Interviewer: The target is a nucleotidyltransferase domain-containing protein from Niameybacter.

Target sequence: MINLPQRFVKDIHSVIDILSTNIEHHLVEIILFGSCARGELKTGSDIDLLIITDKPIDTHEERGRIRDLVDLYNVDLVFYTQEVFEASTSLFVKNIKRDGISLWKEGKRCEAI

Starting antibody Fv, numbered sequentially along each chain: VH: EVQLVESGGGLVQPGGSLRLSCAASGFTFIRYLIHWVRQAPGKGLEWVGLIDPQHSKTIYDPKFQDRATISADNSKNTAYLQMNSLRAEDTAVYYCARLDGDKSHYWGQGTLVTVSS VL: DIQMTQSPSSLSASVGDRVTITCRASRDIDDDLNWYQQKPGKAPKVLIYYADDLAEGVPSRFSGSGSGTDYTLTISSLQPEDFATYYCLQYDDKLLTFGQGTKVEIK

Here is the predicted structure of the unmutated complex.
Amino acid sequence: MINLPQRFVKDIHSVIDILSTNIEHHLVEIILFGSCARGELKTGSDIDLLIITDKPIDTHEERGRIRDLVDLYNVDLVFYTQEVFEASTSLFVKNIKRDGISLWKEGKRCEAI
Amino acid sequence: EVQLVESGGGLVQPGGSLRLSCAASGFTFIRYLIHWVRQAPGKGLEWVGLIDPQHSKTIYDPKFQDRATISADNSKNTAYLQMNSLRAEDTAVYYCARLDGDKSHYWGQGTLVTVSS
Amino acid sequence: DIQMTQSPSSLSASVGDRVTITCRASRDIDDDLNWYQQKPGKAPKVLIYYADDLAEGVPSRFSGSGSGTDYTLTISSLQPEDFATYYCLQYDDKLLTFGQGTKVEIK
């Protein structure tokens, strides 16, 4: 269980609502990463979310609309397909697999925050 | 078949208030930002603010921050703009719009607000 | 706040002319820029989104280009129905900003 300021928790919940409403059944998982996930919160820390989908969001239009909605909430998004995420050997993905906190998976919010 | 229809314009005295409505149809209202944009006679377009109807999150141009309130009634698929302390320079056609990075943008026809003594 | 400087403020051209309209942002806006056409008494209509993507139903004589701070709308062969005012809009920030507009008059 990660202890975050209430304003961050509210923004994360709003973004999860946006993503689950707009991506629907293609959404696989939402993972908190970065300084928030490591408990290294500072003034000005970013909320970083990795969004795993079962296929690419395939139109520039859909990504643009979702990005515009989320931008209101001071949250940075990174998109991976499940295939790319599971196959990756990058340091970025290794760190997320080590430190990341699942917030939503398989149609359900996780109680990590 | 997406439609946005503004209403509530008219003549208002200086110092008065107005409440404009933006009735939406043909799309899932809570999935889209609703923007308010105005245009004074003979002038350019001016962005007023937006709402995320799902969470009632609003952003305003600082010029309007202290006298505008944008809200939504999701049961009616309607967004609202409340403006207070009106002045002559607030005379404009007011539009609501979906302005996202969507290649099919939608604007209402606008509603005229005239602020005159 | 991001300022958008649109030029020219107006122009006159003949049918068939190539017309260019520019917008300059006060900082890099990462191609988060749309172009709109507005005819008298009508609501604006999108022409170009994401700097260079043609909106649905818009004639191919319209095109967008540019990056960073400098963006251009081009009409390759001006038609009589292109008499209108044109606006750019940036949306890279939470605060959206329109350019001041360019009125295109046909001789």

Designer: Every structure and outcome here is a computer prediction, not a laboratory measurement.

Interviewer: What does VH L33P do?

Designer: It is predicted to diminish binding. In CDR-H1, Leu33 rests against the target's helical residues Asp68, Leu69 and Leu72, while the shorter proline reaches only Leu69. Contacts elsewhere go too, including VH Arg31's salt bridge to target Glu24.

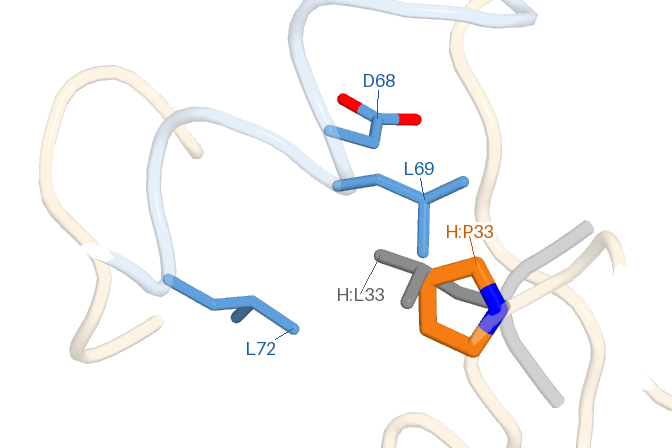
VH L33P beside Asp68, Leu69 and Leu72, with the old side chain gray, the new one orange and target residues blue. In every panel, a dashed line is a polar contact in that particular model; only those that persist from model to model count as bonds in the text.

Interviewer: And next door, VH Y32I?

Designer: The modelled interface deteriorates sharply. Tyr32 lies against target Arg65, and with isoleucine no reliable binding arrangement emerges. A branched side chain probably cannot replace a flat ring against arginine.

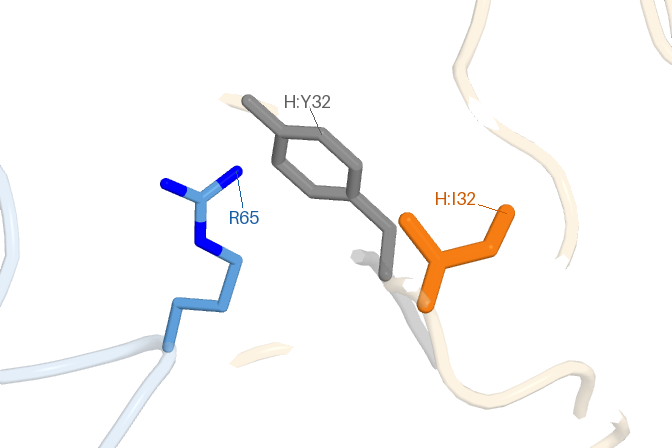
VH Y32I with target Arg65.

Interviewer: What about VL Y50A/Y91F?

Designer: The pair is predicted to be neutral. Tyr50 in CDR-L2 touches target His60 and Gly64, whereas alanine makes no consistent contact. Residue 91 only grazes the target with either ring. Tyr50's packing seems dispensable.

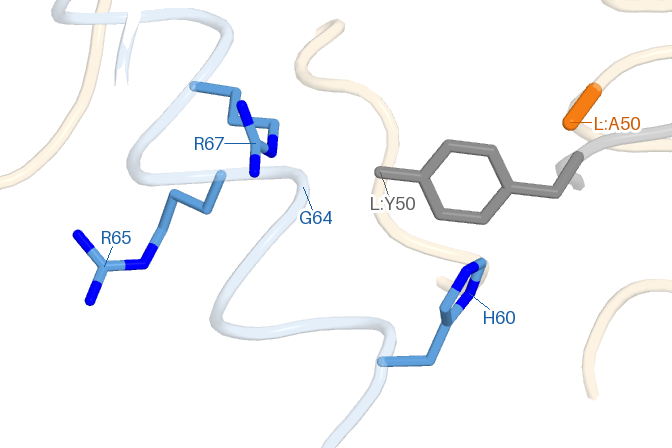
VL Y50A near target His60, Gly64, Arg65 and Arg67.

Interviewer: How does VH Y32E fare?

Designer: This mutant is expected to be a much weaker binder. Glutamate could in principle pair with target Arg65, yet the complex no longer settles into a credible pose. Opposite charge apparently cannot make up for the ring.

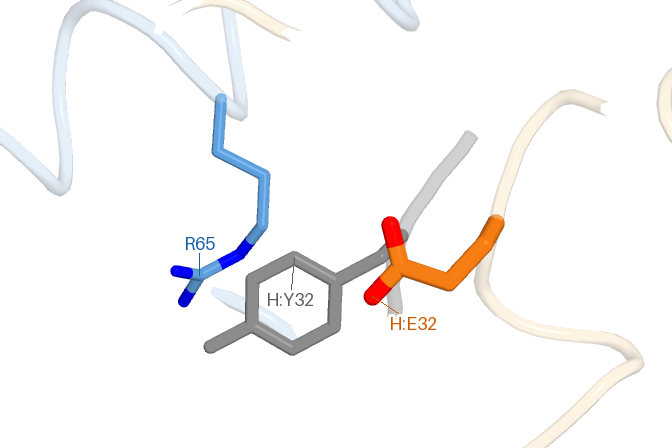
VH Y32E with target Arg65.

Interviewer: And VH G101H with VL D32L?

Designer: Predicted binding hardly moves. In CDR-H3, Gly101's backbone hydrogen bond to target Asp68 gives way to histidine packing against Gly64. Leucine gives up VL Asp32's salt bridge to target Arg67, and VH Asp100 leaves target Arg65. These contacts may matter little, or the changes may offset each other.

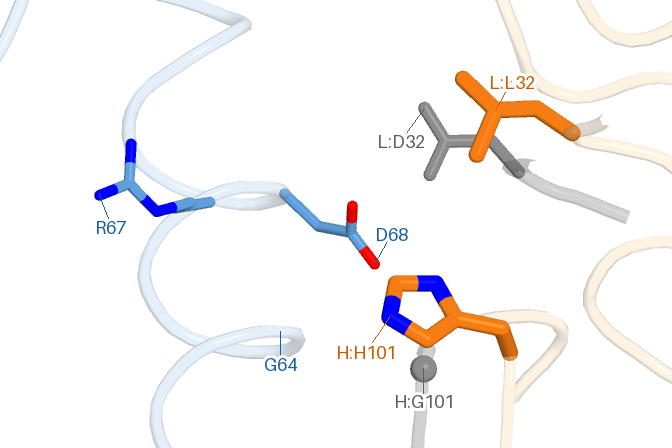
VH G101H and VL D32L with target Gly64, Arg67 and Asp68.

Interviewer: What happens with VH K57I and VL K94Y?

Designer: Together they are predicted to be strongly deleterious. In the template, both lysines lean on target Leu72, with Lys57 also touching Tyr73 and Lys94 hydrogen bonding to Asn74. The mutant has no dependable pose, and either substitution could be responsible.

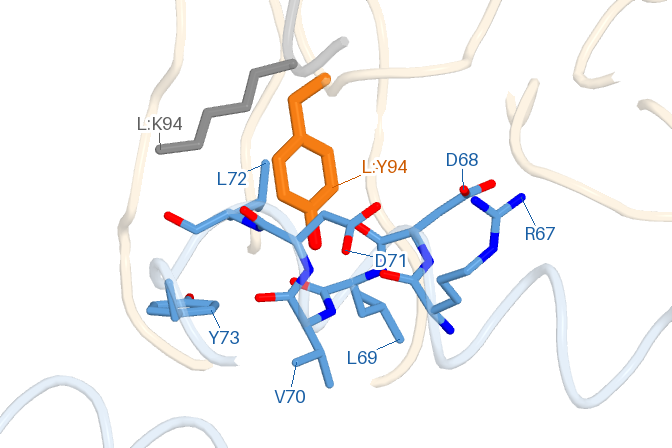
VL K94Y, laid onto the template's pose, beside target residues Arg67 through Tyr73.

Interviewer: What of VH Y32F?

Designer: The modelled interface holds about level. Phenylalanine keeps the packing against target Arg65, though VL Lys94 slips off target Leu72. Alongside the isoleucine and glutamate results, this suggests that the ring matters and the hydroxyl is optional.

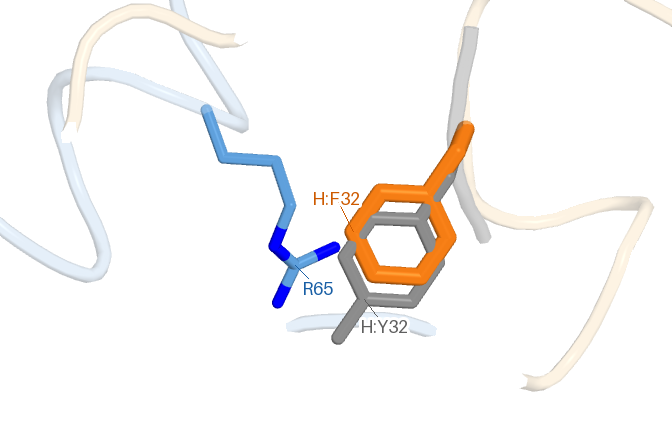
VH Y32F with target Arg65.

Interviewer: And VH Y32L/H55L?

Designer: That is predicted to diminish binding greatly, leaving no convincing pose. It removes both the ring against target Arg65 and CDR-H2's His55, which touches target Ser14 and Ile18 and hydrogen bonds to Asp17. Losing the ring might suffice, so His55's importance remains uncertain.

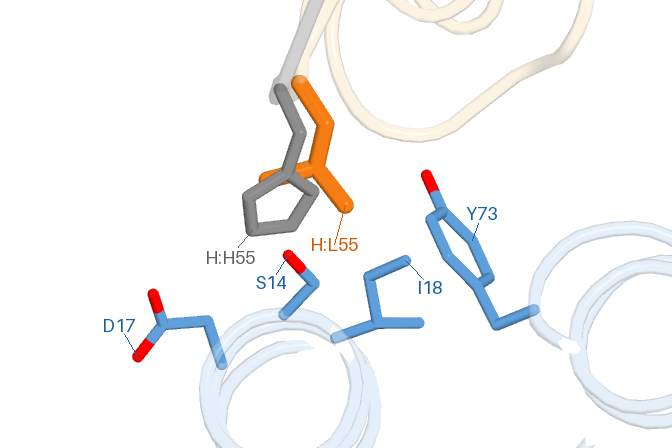
VH H55L near target Ser14, Asp17, Ile18 and Tyr73.

Interviewer: What if VH L33P is combined with VL Y50L?

Designer: A far weaker binder is expected. Leu33's packing on the target helix and Tyr50's on target His60 and Gly64 are both at stake, and no trustworthy pose results. Proline is unfavorable alone, but the contacts don't explain the larger drop.

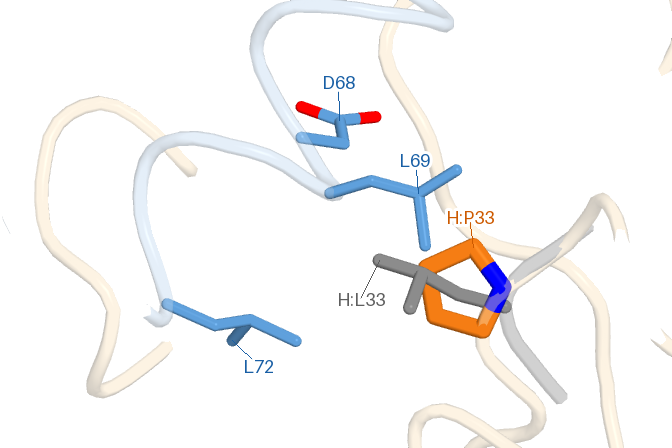
VH L33P with target Asp68, Leu69 and Leu72.

Interviewer: How about VH R31K?

Designer: It is predicted to boost binding, and becomes the template. Like arginine, lysine touches target Thr21, forms a salt bridge with Glu24 and hydrogen bonds through its own backbone to Arg65. The hydrogen bond to Thr21's backbone disappears, so the contacts offer no clear reason for the gain.

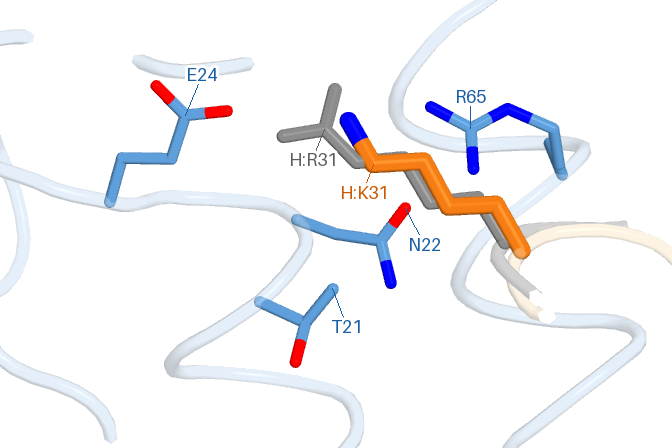
VH R31K with target Thr21, Asn22, Glu24 and Arg65.

Interviewer: On that template, what does VH G101H do alone?

Designer: It is predicted to be neutral. Histidine packs against target Gly64 and hydrogen bonds to its backbone, replacing glycine's bond to Asp68. It looks like an even trade, and glycine stays.

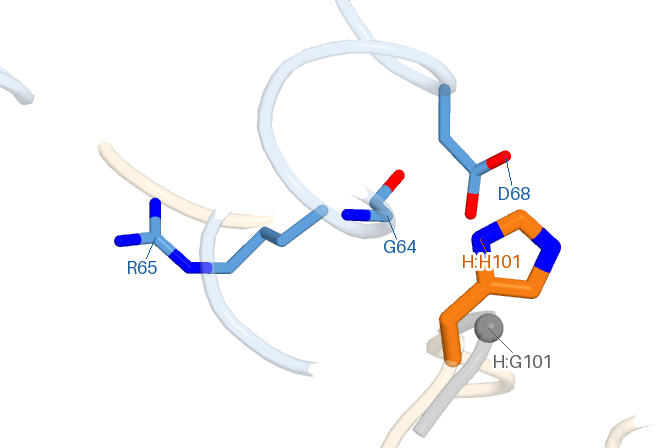
VH G101H with target Gly64, Arg65 and Asp68.

Interviewer: And VL D53E?

Designer: Expected binding is about the same. In this template, Asp53 only brushes target His60, and the longer glutamate finds no lasting partner. There is probably little to lose at this edge.

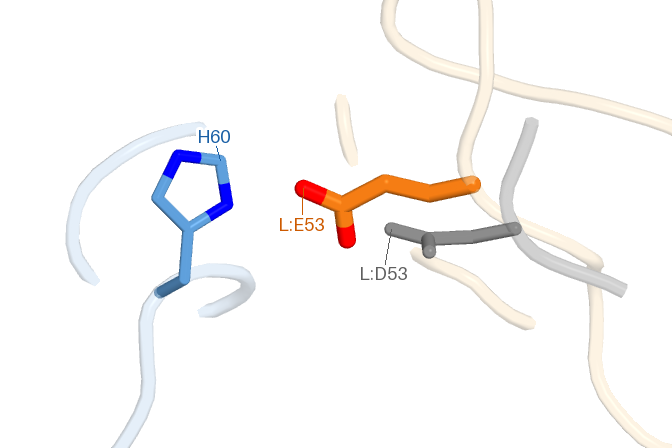
VL D53E near target His60.

Interviewer: What about VL Y50R?

Designer: The modelled interface neither improves nor deteriorates appreciably. Tyrosine's contact with target His60 goes, arginine sits near the similarly positive target Arg67, and VH Leu33 loses touch with target Asp68. The site seems tolerant, perhaps because it is peripheral.

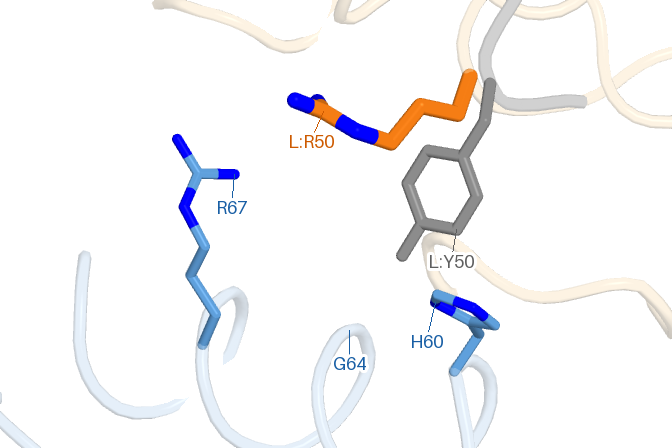
VL Y50R with target His60, Gly64 and Arg67.

Interviewer: How does VH D52S turn out?

Designer: It is predicted to be beneficial, and joins R31K in the template. Aspartate's hydrogen bond to target Tyr73 is lost, and serine only skims Leu69 and Leu72. However, nearby VH Gln54 now hydrogen bonds to the backbone of target Asp17 and packs against Ile18. A small, uncharged residue may suit these leucines better and let CDR-H2 settle.

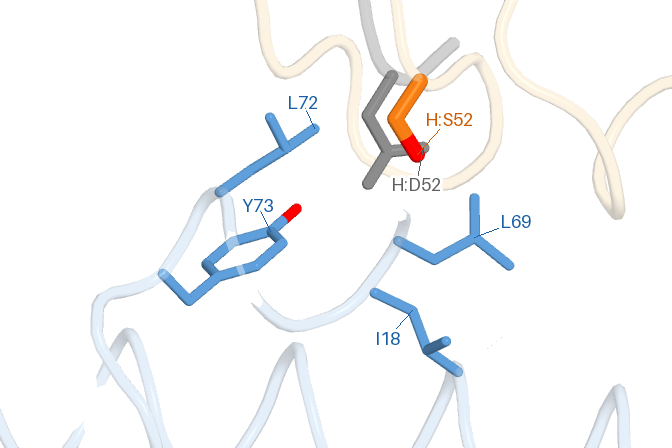
VH D52S with target Ile18, Leu69, Leu72 and Tyr73.

Interviewer: And VH L33I with VL K94Q?

Designer: The modelled interface improves, and both are kept. In this template Leu33 touches target Asp68 and Leu69, and isoleucine reaches Leu72 as well. In CDR-L3, glutamine retains lysine's hydrogen bond to target Asn74 and exchanges packing on Leu72 for hydrogen bonds to the backbones of Asp71 and Leu72. Its amide plausibly suits the exposed backbone at the helix's end, but neither substitution can be credited alone.

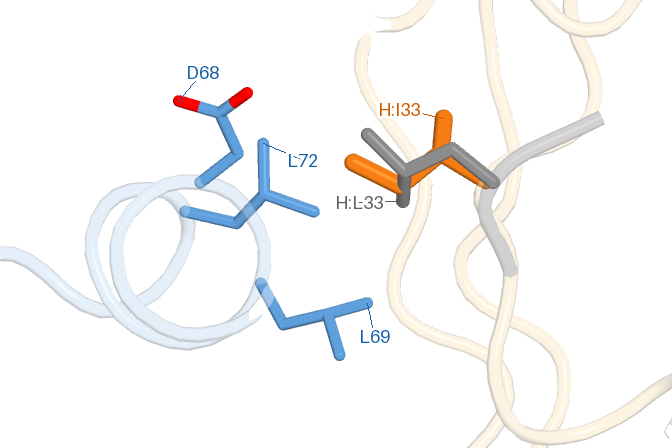
VH L33I with target Asp68, Leu69 and Leu72.

Interviewer: Which design comes out best overall?

Designer: The one carrying VH R31K/L33I/D52S and VL K94Q. It has a confidently modelled interface and is expected to be a much stronger binder than the starting antibody.

Its sequence is: VH: EVQLVESGGGLVQPGGSLRLSCAASGFTFIKYIIHWVRQAPGKGLEWVGLISPQHSKTIYDPKFQDRATISADNSKNTAYLQMNSLRAEDTAVYYCARLDGDKSHYWGQGTLVTVSS VL: DIQMTQSPSSLSASVGDRVTITCRASRDIDDDLNWYQQKPGKAPKVLIYYADDLAEGVPSRFSGSGSGTDYTLTISSLQPEDFATYYCLQYDDQLLTFGQGTKVEIK

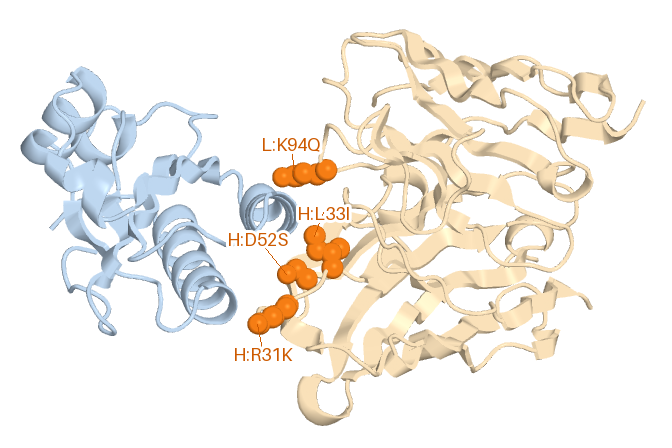
The whole final complex, target pale blue and binder pale orange, with side chains that differ from the start as orange spheres.

Interviewer: So what does this target want from a binder?

Designer: The predictions favor an interface carried by CDR-H1 and CDR-H2, with help from VL 94. They call for an aromatic ring at VH 32 against target Arg65, lysine at VH 31 by target Glu24, and isoleucine or leucine at VH 33 over target Leu69 and Leu72, with VH Leu50 and Lys57 also covering Leu72. Small, neutral serine is preferred at VH 52, while VH Gln54 and His55 meet target Asp17 and Ile18. Glutamine at VL 94, seen only alongside VH L33I, offers polar contacts around target Asn74.

They argue against losing the ring at VH 32, placing proline at VH 33, or combining VH K57I with VL K94Y. The substitutions tried at VL 50, VL 53 and VH 101 bring no predicted gain.